Engineer: The target is the chromosome partitioning protein ParB from Bacillus, possibly just one domain of it.

Target sequence: MNSFFIDIFKVQPSQLFLNNDKIMRLQQTFSPPVFALHTPLPIKQLDDKIIFTDGHTRAYLYWQANIKEIPVYWDDDPLHYDLYKLCVDWCLTEQVFHIGHLQHRILPHSQYETQWIKRCRDAEKSLTNYTLF

Starting nanobody, numbered sequentially along the chain: QVQLVESGGGLVQPGGSLRLSCAASGFTFENYWMNWYRQVPGQGLEWVTSITTAGSTLYADSVKGRFTVSRDNPKSTVSLQMNSLKPEDTGVYYCMARGFDDSGVKHWGQGTQVTVSS

In silico complex, binder last:
Amino acid sequence: MNSFFIDIFKVQPSQLFLNNDKIMRLQQTFSPPVFALHTPLPIKQLDDKIIFTDGHTRAYLYWQANIKEIPVYWDDDPLHYDLYKLCVDWCLTEQVFHIGHLQHRILPHSQYETQWIKRCRDAEKSLTNYTLF
Amino acid sequence: QVQLVESGGGLVQPGGSLRLSCAASGFTFENYWMNWYRQVPGQGLEWVTSITTAGSTLYADSVKGRFTVSRDNPKSTVSLQMNSLKPEDTGVYYCMARGFDDSGVKHWGQGTQVTVSS
């Protein structure tokens, strides 16, 4: 896997919320020098934007630690374009333009499941297109 | 402890069928996109099919119309029905789980061998 560094503020989130339980678990093992060597964050081109396809909790920990150059890699997995586009559109509508904007969107696990995971699952069921990107 | 275990591989003649299964444990299965990849001899790892958390299915062009992926969330299993098998389908088939929700971790099975030859 070929990794490189990118300005954290140039990557558009594809999630509206963070799971507090995941934050608490990852903080126990978060060590920027070691973390950067072993776990680069997945990014992908979506239309005119570079987005996170996963790893928002880890990205948030970098932001919280004031680390502006983060390790990333191009996510080459085939993904559901229409779902990611919808999720990014929700972020743009709520003025979530970079990972730091999630600082007031941290939910307890049960609320994260109902307000984010279920929302995404329900929205996917209503989509009529299943294109890959 | 996360575990993915593939089964159902074997030797089959061209034109035959096989059904692969992947049993999952140690994670919230219904929150993961499930994927099949294959390692063809002399080639790299090739994406075959995916099934999303909502049940939407995606296929590589080389298998469309011949392969069908499905999932059973209560049983934490994903299955791959492979029909009209060809020699070029020969390979080790891997199940892979990818979290939808920012875990960033891919879980891989150990693979099951599929051999299509006369």
């Amino acid at each position: 896997m070929n990794s490189f560094f990118i300005d954290i503020f140039k990557v558009q989130p594809s999630q509206l919320f963070l799971n507090n339980d995941k934050i608490m678990r990852l903080q126990q093992t978060f060590s920027p020098p070691v973390f950067a060597l072993h776990t680069p964050l997945p990014i992908k081109q979506l239309d005119d934007k570079i987005i996170f396809t996963d790893g928002h909790t880890r990205a948030y920990l970098y932001w919280q630690a004031n680390i502006k150059e983060i390790p990333v890699y191009w996510d080459d997995d085939p993904l559901h374009y229409d779902l990611y586009k919808l999720c990014v559109d929700w972020c743009l509508t709520e003025q979530v333009f970079h990972i730091g904007h999630l600082q007031h969107r941290i939910l307890p696990h049960s609320q994260y499941e109902t307000q984010w995971i279920k929302r995404c699952r329900d929205a996917e069921k209503s989509l009529t297109n299943y294109t890959l990107f | 402890q996360v575990q993915l275990v593939e089964s159902g591989g074997g030797l089959v003649q061209p034109g035959g069928s096989l059904r692969l299964s992947c049993a999952a444990s140690g994670f919230t299965f219904e929150n993961y996109w499930m994927n099949w990849y294959r390692q063809v001899p002399g080639q790299g790892l090739e994406w075959v099919t995916s099934i999303t958390t909502a049940g939407s299915t995606l296929y590589a062009d080389s298998v469309k119309g011949r392969f069908t992926v499905s999932r059973d969330n209560p049983k934490s299993t994903v299955s791959l029905q492979m029909n009209s098998l060809k020699p070029e389908d020969t390979g080790v088939y891997y199940c892979m789980a990818r979290g939808f929700d920012d875990s960033g971790v891919k879980h891989w099975g150990q693979g099951t061998q599929v051999t299509v030859s006369s």

Analyst: All structures and binding changes here are computed predictions, not measurements.

Engineer: With Thr52Asn in the binder's CDR2, is binding tightened or loosened?

Analyst: Tightened greatly, by the look of the prediction. Thr52 hydrogen-bonds to the target's helical Glu124. Asn52 gives up that bond but lies against both Glu124 and Tyr130. The binder's Trp33 now bonds to Glu124, and shifts from the target's Leu79 and His80 to Leu83 and Tyr84. The benefit may come from this wider rearrangement. This variant becomes the template, the design that further mutations build on.

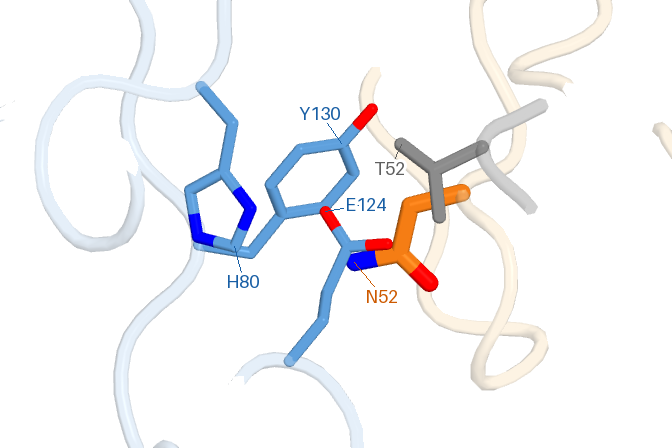
Thr52Asn beside target His80, Glu124 and Tyr130, with the old side chain gray, the new one orange and target residues blue. In every panel, a dashed line is a polar contact in that particular model; the discussion ignores those that don't recur across predictions.

Engineer: What is the net effect of Met96His with Asp102His, both in CDR3?

Analyst: No net effect on predicted binding, so the template stays. Either residue at 96 only grazes the target's Asp77. Asp102 hydrogen-bonds to the target's His56 and Thr57, whereas His102 merely brushes Lys22 and Asp54. Those bonds appear dispensable, unless something else compensates.

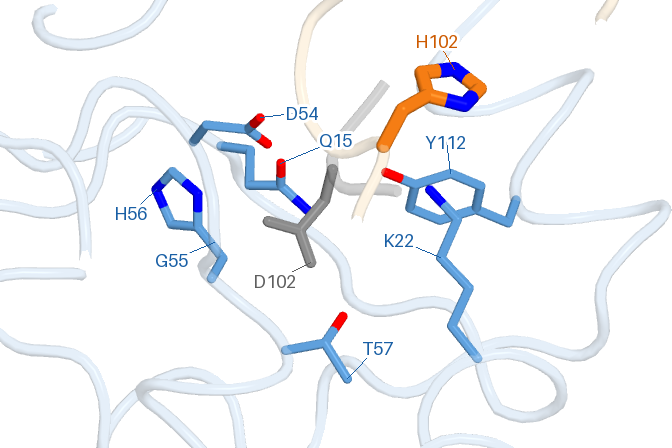
Asp102His with target Gln15, Lys22, Asp54, Gly55, His56, Thr57 and Tyr112.

Engineer: Evaluate Asn31Lys in CDR1 with Ser56Thr in CDR2: better binder, worse or equivalent?

Analyst: A much worse binder, as modelled. Asn31 hydrogen-bonds to the target's Arg121. Lys31 forms a salt bridge with Glu113 but brings positive charge close to that arginine, and the binder's Phe100 loses Ile117 and Arg121. Thr56 rests on the target's Tyr130 just as serine does. Charge repulsion is a plausible cause, though neither mutation is isolated.

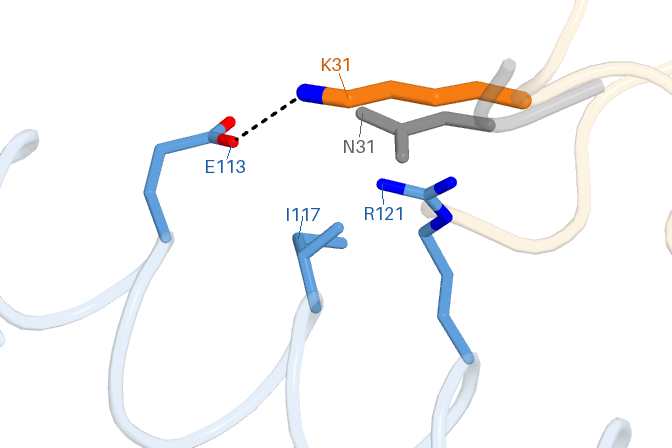
Asn31Lys with target Glu113, Ile117 and Arg121.

Engineer: Should I expect Arg98Asp in CDR3 to boost binding?

Analyst: No, expect a steep decline. Arg98 forms salt bridges with Asp75 and Asp77 in a target loop, hydrogen-bonds to the target's Thr53 and leans on Leu79. With Asp98 the model cannot place the binder reliably, so the new contacts are unknown. An acid facing those aspartates would presumably be repelled.

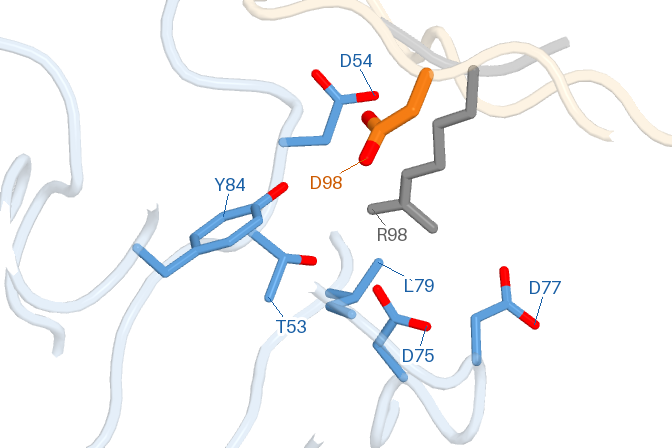
Arg98Asp with target Thr53, Asp54, Asp75, Asp77, Leu79 and Tyr84.

Engineer: Does Arg98Leu with Ser103Arg tighten or loosen binding?

Analyst: It loosens it greatly, going by the prediction. Leu98 has no charge for the aspartates and only skims the target's His80, Leu83 and Tyr84. Ser103 lies at the edge of the target's Lys22 and Asp54, and Arg103 finds no consistent partner. The relocated arginine does not seem to replace the original.

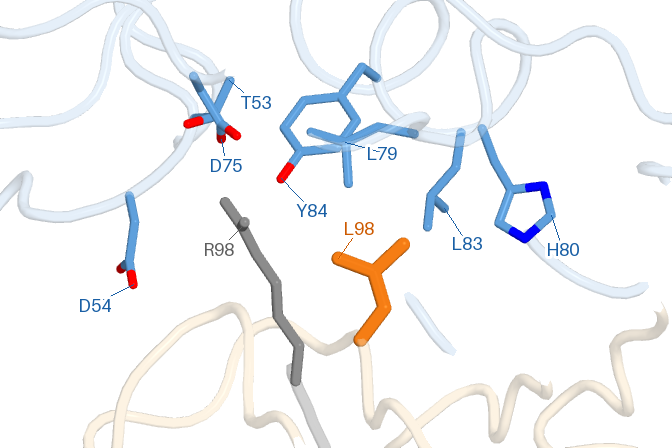
Arg98Leu with target Thr53, Asp54, Asp75, Leu79, His80, Leu83 and Tyr84.

Engineer: What is the net effect of Arg98Ser alone?

Analyst: A large net loss in predicted binding. Ser98 makes no lasting contact with the target, and the binder's Asp101 ends up near the like-charged Glu113. Since even a small, neutral replacement fares badly, the common problem at 98 is probably the loss of arginine's reach and charge.

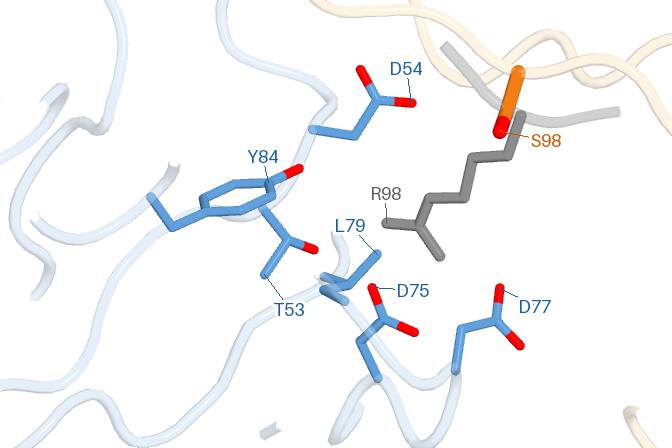
Arg98Ser with target Thr53, Asp54, Asp75, Asp77, Leu79 and Tyr84.

Engineer: How does Ser56Gly with Phe100Leu rate: better, worse or equivalent?

Analyst: Equivalent, in the model. Gly56 keeps little of serine's contact with the target's Tyr130. Phe100, in CDR3, lies along a target helix at Ile117, Cys120 and Arg121. Leu100 still reaches Cys120 and Arg121, which may be enough.

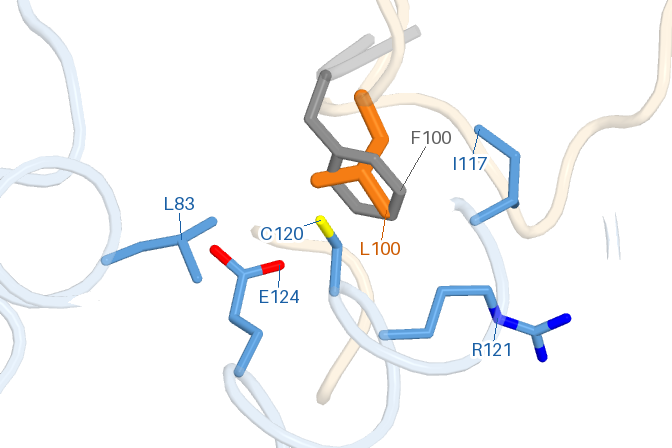
Phe100Leu with target Leu83, Ile117, Cys120, Arg121 and Glu124.

Engineer: Should I expect a boost from Phe100Leu by itself?

Analyst: No, expect no change. Here Leu100 keeps only Cys120 of phenylalanine's partners, so a smaller hydrophobic side chain seems sufficient. The comparison also suggests that Ser56Gly matters little. The template keeps Ser56 and Phe100.

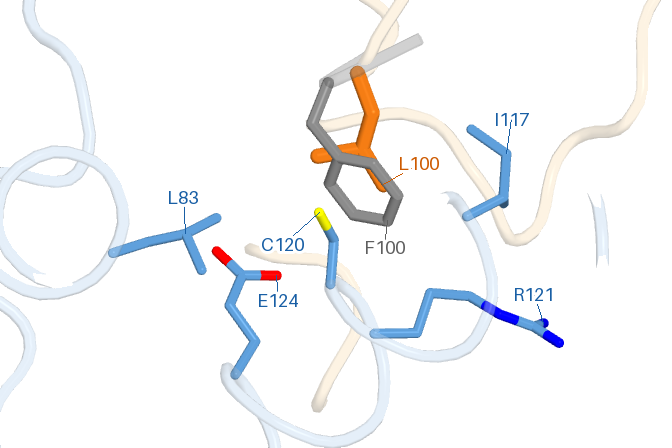
Phe100Leu on its own, with target Leu83, Ile117, Cys120, Arg121 and Glu124.

Engineer: With Lys106Met in CDR3, is binding tightened or loosened?

Analyst: Loosened, the prediction suggests. Lys106 lies against the target's Asp77 and forms a salt bridge with it. Methionine is similarly long but uncharged, and only brushes Tyr73 and Asp77. This acidic loop seems to favor another positive partner alongside Arg98.

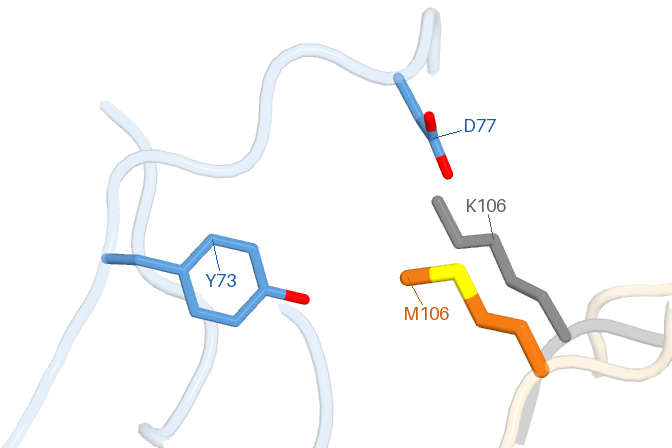
Lys106Met with target Tyr73 and Asp77.

Engineer: What is the net effect of Phe100Glu with Ser103Pro?

Analyst: A net loss in computed binding. The binder shifts position, and Glu100 leaves the helix for faint contact with the target's Lys22 and Asp54. Pro103 settles against Pro42 and Asp54, while the binder's Asn31 loses its bond to Arg121. A charge may suit phenylalanine's site poorly, or proline may reshape the loop; this pair cannot separate the two.

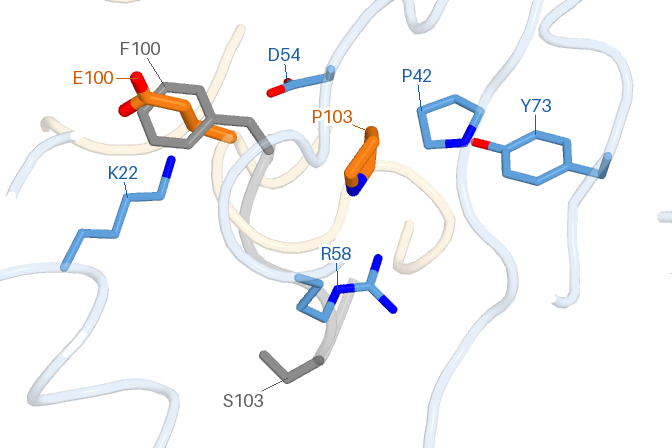
Phe100Glu and Ser103Pro with target Lys22, Pro42, Asp54, Arg58 and Tyr73, the old binder laid onto the new pose.

Engineer: Evaluate Asp101Val in CDR3: better, worse or equivalent?

Analyst: A better binder, by prediction. Asp101 has a salt bridge to the target's Lys22, a hydrogen bond to Tyr112 and contact with Ile117. Val101 trades these for packing against Cys120. The binder's Phe100 adds Leu83, and Trp33 regains Leu79 and His80. Nonpolar packing may outweigh the lost bonds, since burying a charge is costly. Val101 joins Asn52 in the template.

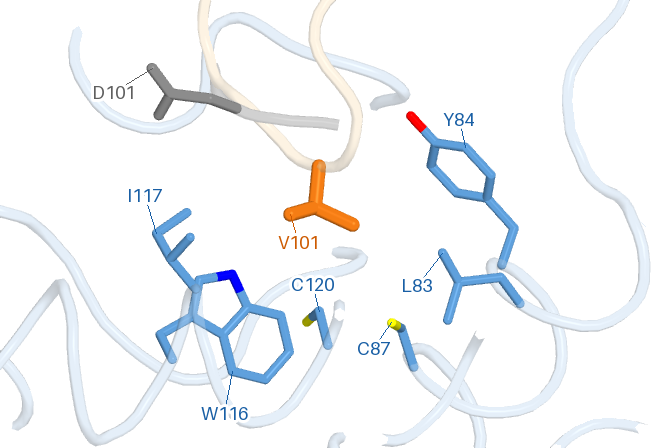
Asp101Val with target Leu83, Tyr84, Cys87, Trp116, Ile117 and Cys120, the old binder laid onto the new pose.

Engineer: Should I expect Asn31Ser to boost binding?

Analyst: No, expect a decline. Both side chains hydrogen-bond to the target's Arg121, so the local contacts do not explain it. Farther away, the binder's Asp102 loses bonds to Gln15 and the Gly55 backbone, but the link is uncertain.

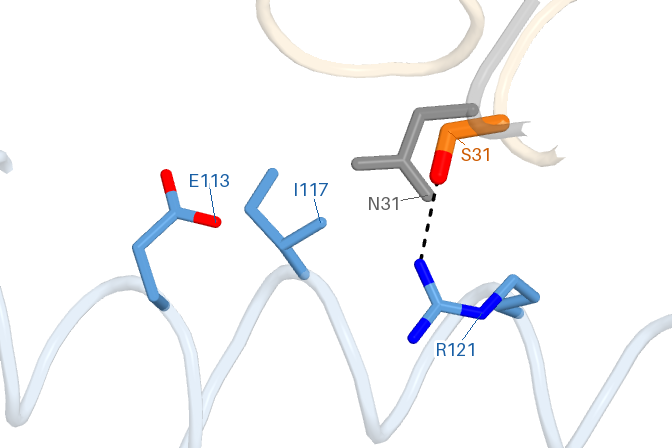
Asn31Ser with target Glu113, Ile117 and Arg121.

Engineer: Does Ser50Asp in CDR2 tighten or loosen binding?

Analyst: It loosens it sharply, as modelled. Ser50 is only lightly in touch with the target's Tyr130 and Leu132. Asp50 gains a hydrogen bond to His80, while the binder's Trp33 loses Leu79. The new bond may not repay the cost of stripping water from a charge in largely hydrophobic surroundings.

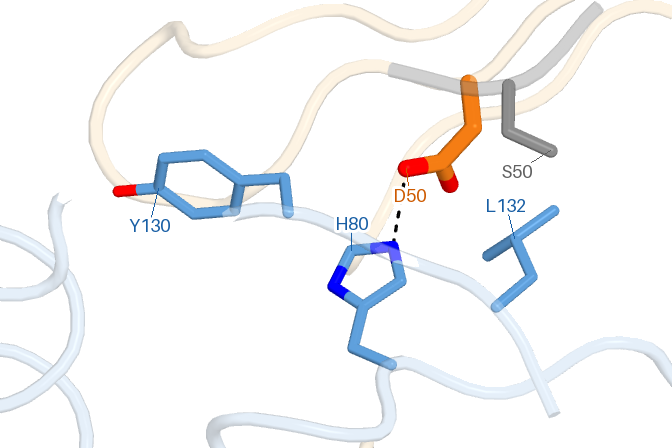
Ser50Asp with target His80, Tyr130 and Leu132.

Engineer: What is the net effect of Leu58Arg in CDR2 with Val105Gly in CDR3?

Analyst: A net gain in predicted binding. Leu58 covers the target's Tyr130, Thr131 and Leu132, and Arg58 keeps Tyr130 and Leu132, as its long side chain allows. Either residue at 105 just grazes Asp54. The binder's Arg98 gains a hydrogen bond to the backbone of the target's Thr53. The contacts offer no clear cause, and neither mutation can take the credit alone. Both enter the template.

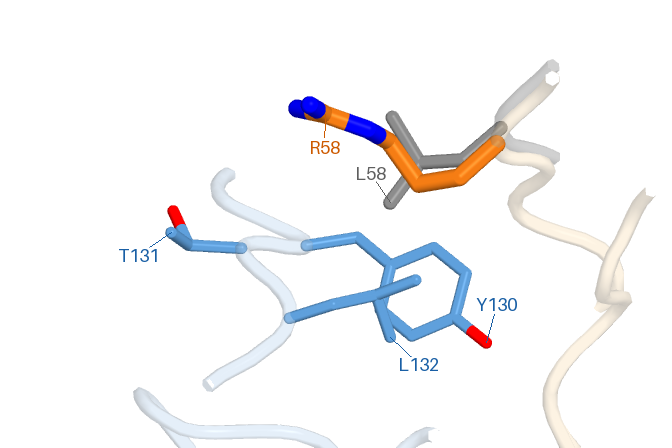
Leu58Arg with target Tyr130, Thr131 and Leu132.

Engineer: Is Ile51Phe in CDR2 better, worse or equivalent?

Analyst: Worse, in the model. Both residues have only marginal contact with the target's Tyr130. However, the binder's Arg98 loses its bond to the target's Thr53 backbone, and Lys106 no longer packs against Asp77. The bulky ring may disturb the nanobody's own packing.

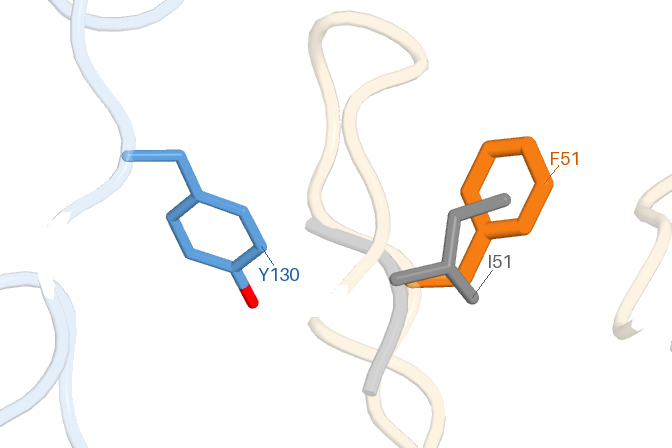
Ile51Phe with target Tyr130.

Engineer: Should I expect a boost from Ile51Val?

Analyst: No, expect no change. Valine, like isoleucine, hardly meets the target's Tyr130. Arg98 loses the same backbone bond here, so that loss alone is unlikely to explain the phenylalanine result. Position 51 seems to tolerate shrinking better than growing, and Ile51 stays.

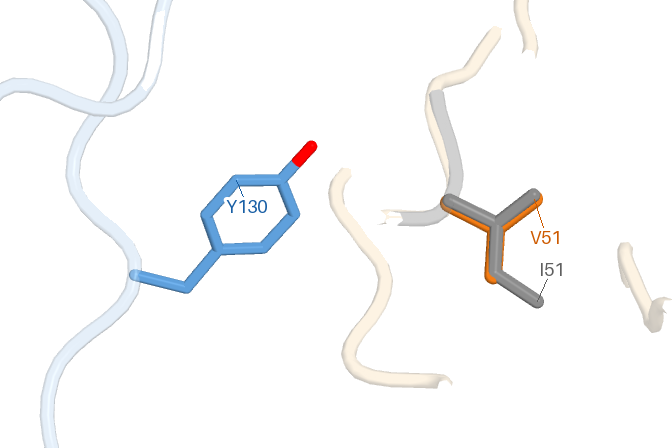
Ile51Val with target Tyr130.

Engineer: With Arg58Thr and Arg98Lys, is binding tightened or loosened?

Analyst: Loosened, by the look of the prediction. Thr58 still contacts the target's Tyr130 and Leu132. Lys98 keeps the salt bridge to Asp77 and touches Leu79, but misses Asp75 and the Thr53 backbone. The binder's framework Trp47 also loses Pro78. Arginine's broad charged tip may span both aspartates better than lysine's, though Thr58 could share the blame.

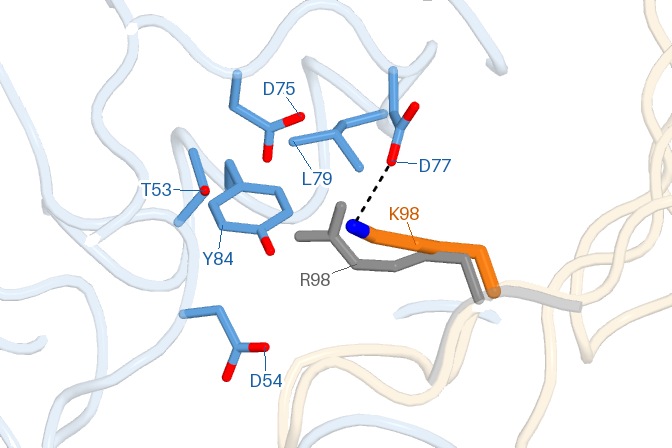
Arg98Lys with target Thr53, Asp54, Asp75, Asp77, Leu79 and Tyr84.

Engineer: What is the net effect of Gly105Lys?

Analyst: No net effect is predicted. Like glycine, lysine only skirts the target's Asp54 and forms no salt bridge. Arg98's backbone bond disappears again without apparent cost. A nearby opposite charge evidently does not guarantee a gain, and the template keeps Gly105.

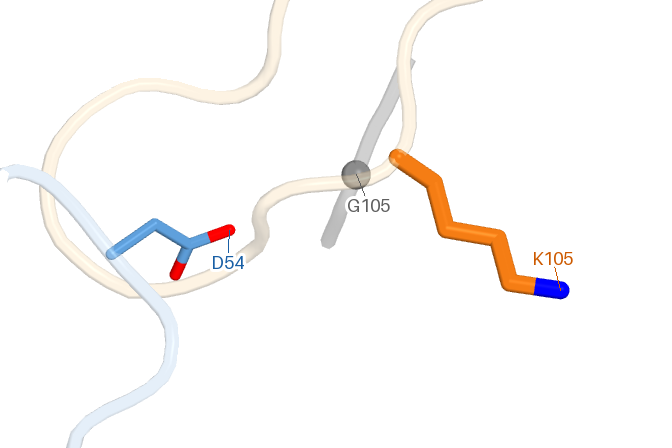
Gly105Lys with target Asp54.

Engineer: Which design is best overall?

Analyst: The one carrying Thr52Asn, Leu58Arg, Asp101Val and Val105Gly. It is predicted to bind far better than the starting nanobody, with a confidently modelled interface.

Final sequence: QVQLVESGGGLVQPGGSLRLSCAASGFTFENYWMNWYRQVPGQGLEWVTSINTAGSTRYADSVKGRFTVSRDNPKSTVSLQMNSLKPEDTGVYYCMARGFVDSGGKHWGQGTQVTVSS

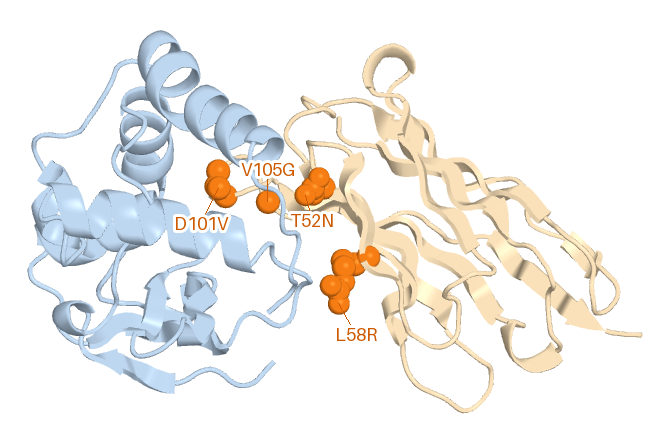
The whole final complex, with the target pale blue, the binder pale orange and side chains that differ from the start as orange spheres.

Engineer: What does this target want from a binder?

Analyst: The predictions favor positive charge facing its acidic loop: Arg98 spanning Asp75 and Asp77, supported by Lys106. Against the helix around the target's Cys120, they favor hydrophobic side chains, with phenylalanine or leucine at binder position 100 and valine at 101. Near the target's Arg121 and Glu124, they favor neutral, polar asparagines at 31 and 52.

The binder's Trp33 and Trp47 are never varied, but supply aromatic packing around the target's Pro78, Leu79, His80, Tyr84 and Leu132. Arg58 lies over Tyr130 and Leu132, and is favored together with Gly105. Positions 56, 96, 102 and 105 appear more forgiving.

The predictions disfavor replacing Arg98, removing the charge at 106, putting an acid at 50 or a bulky ring at 51, and shortening Asn31 to serine. Lysine at 31 and glutamate at 100 are also suspect, although each appears only alongside another mutation.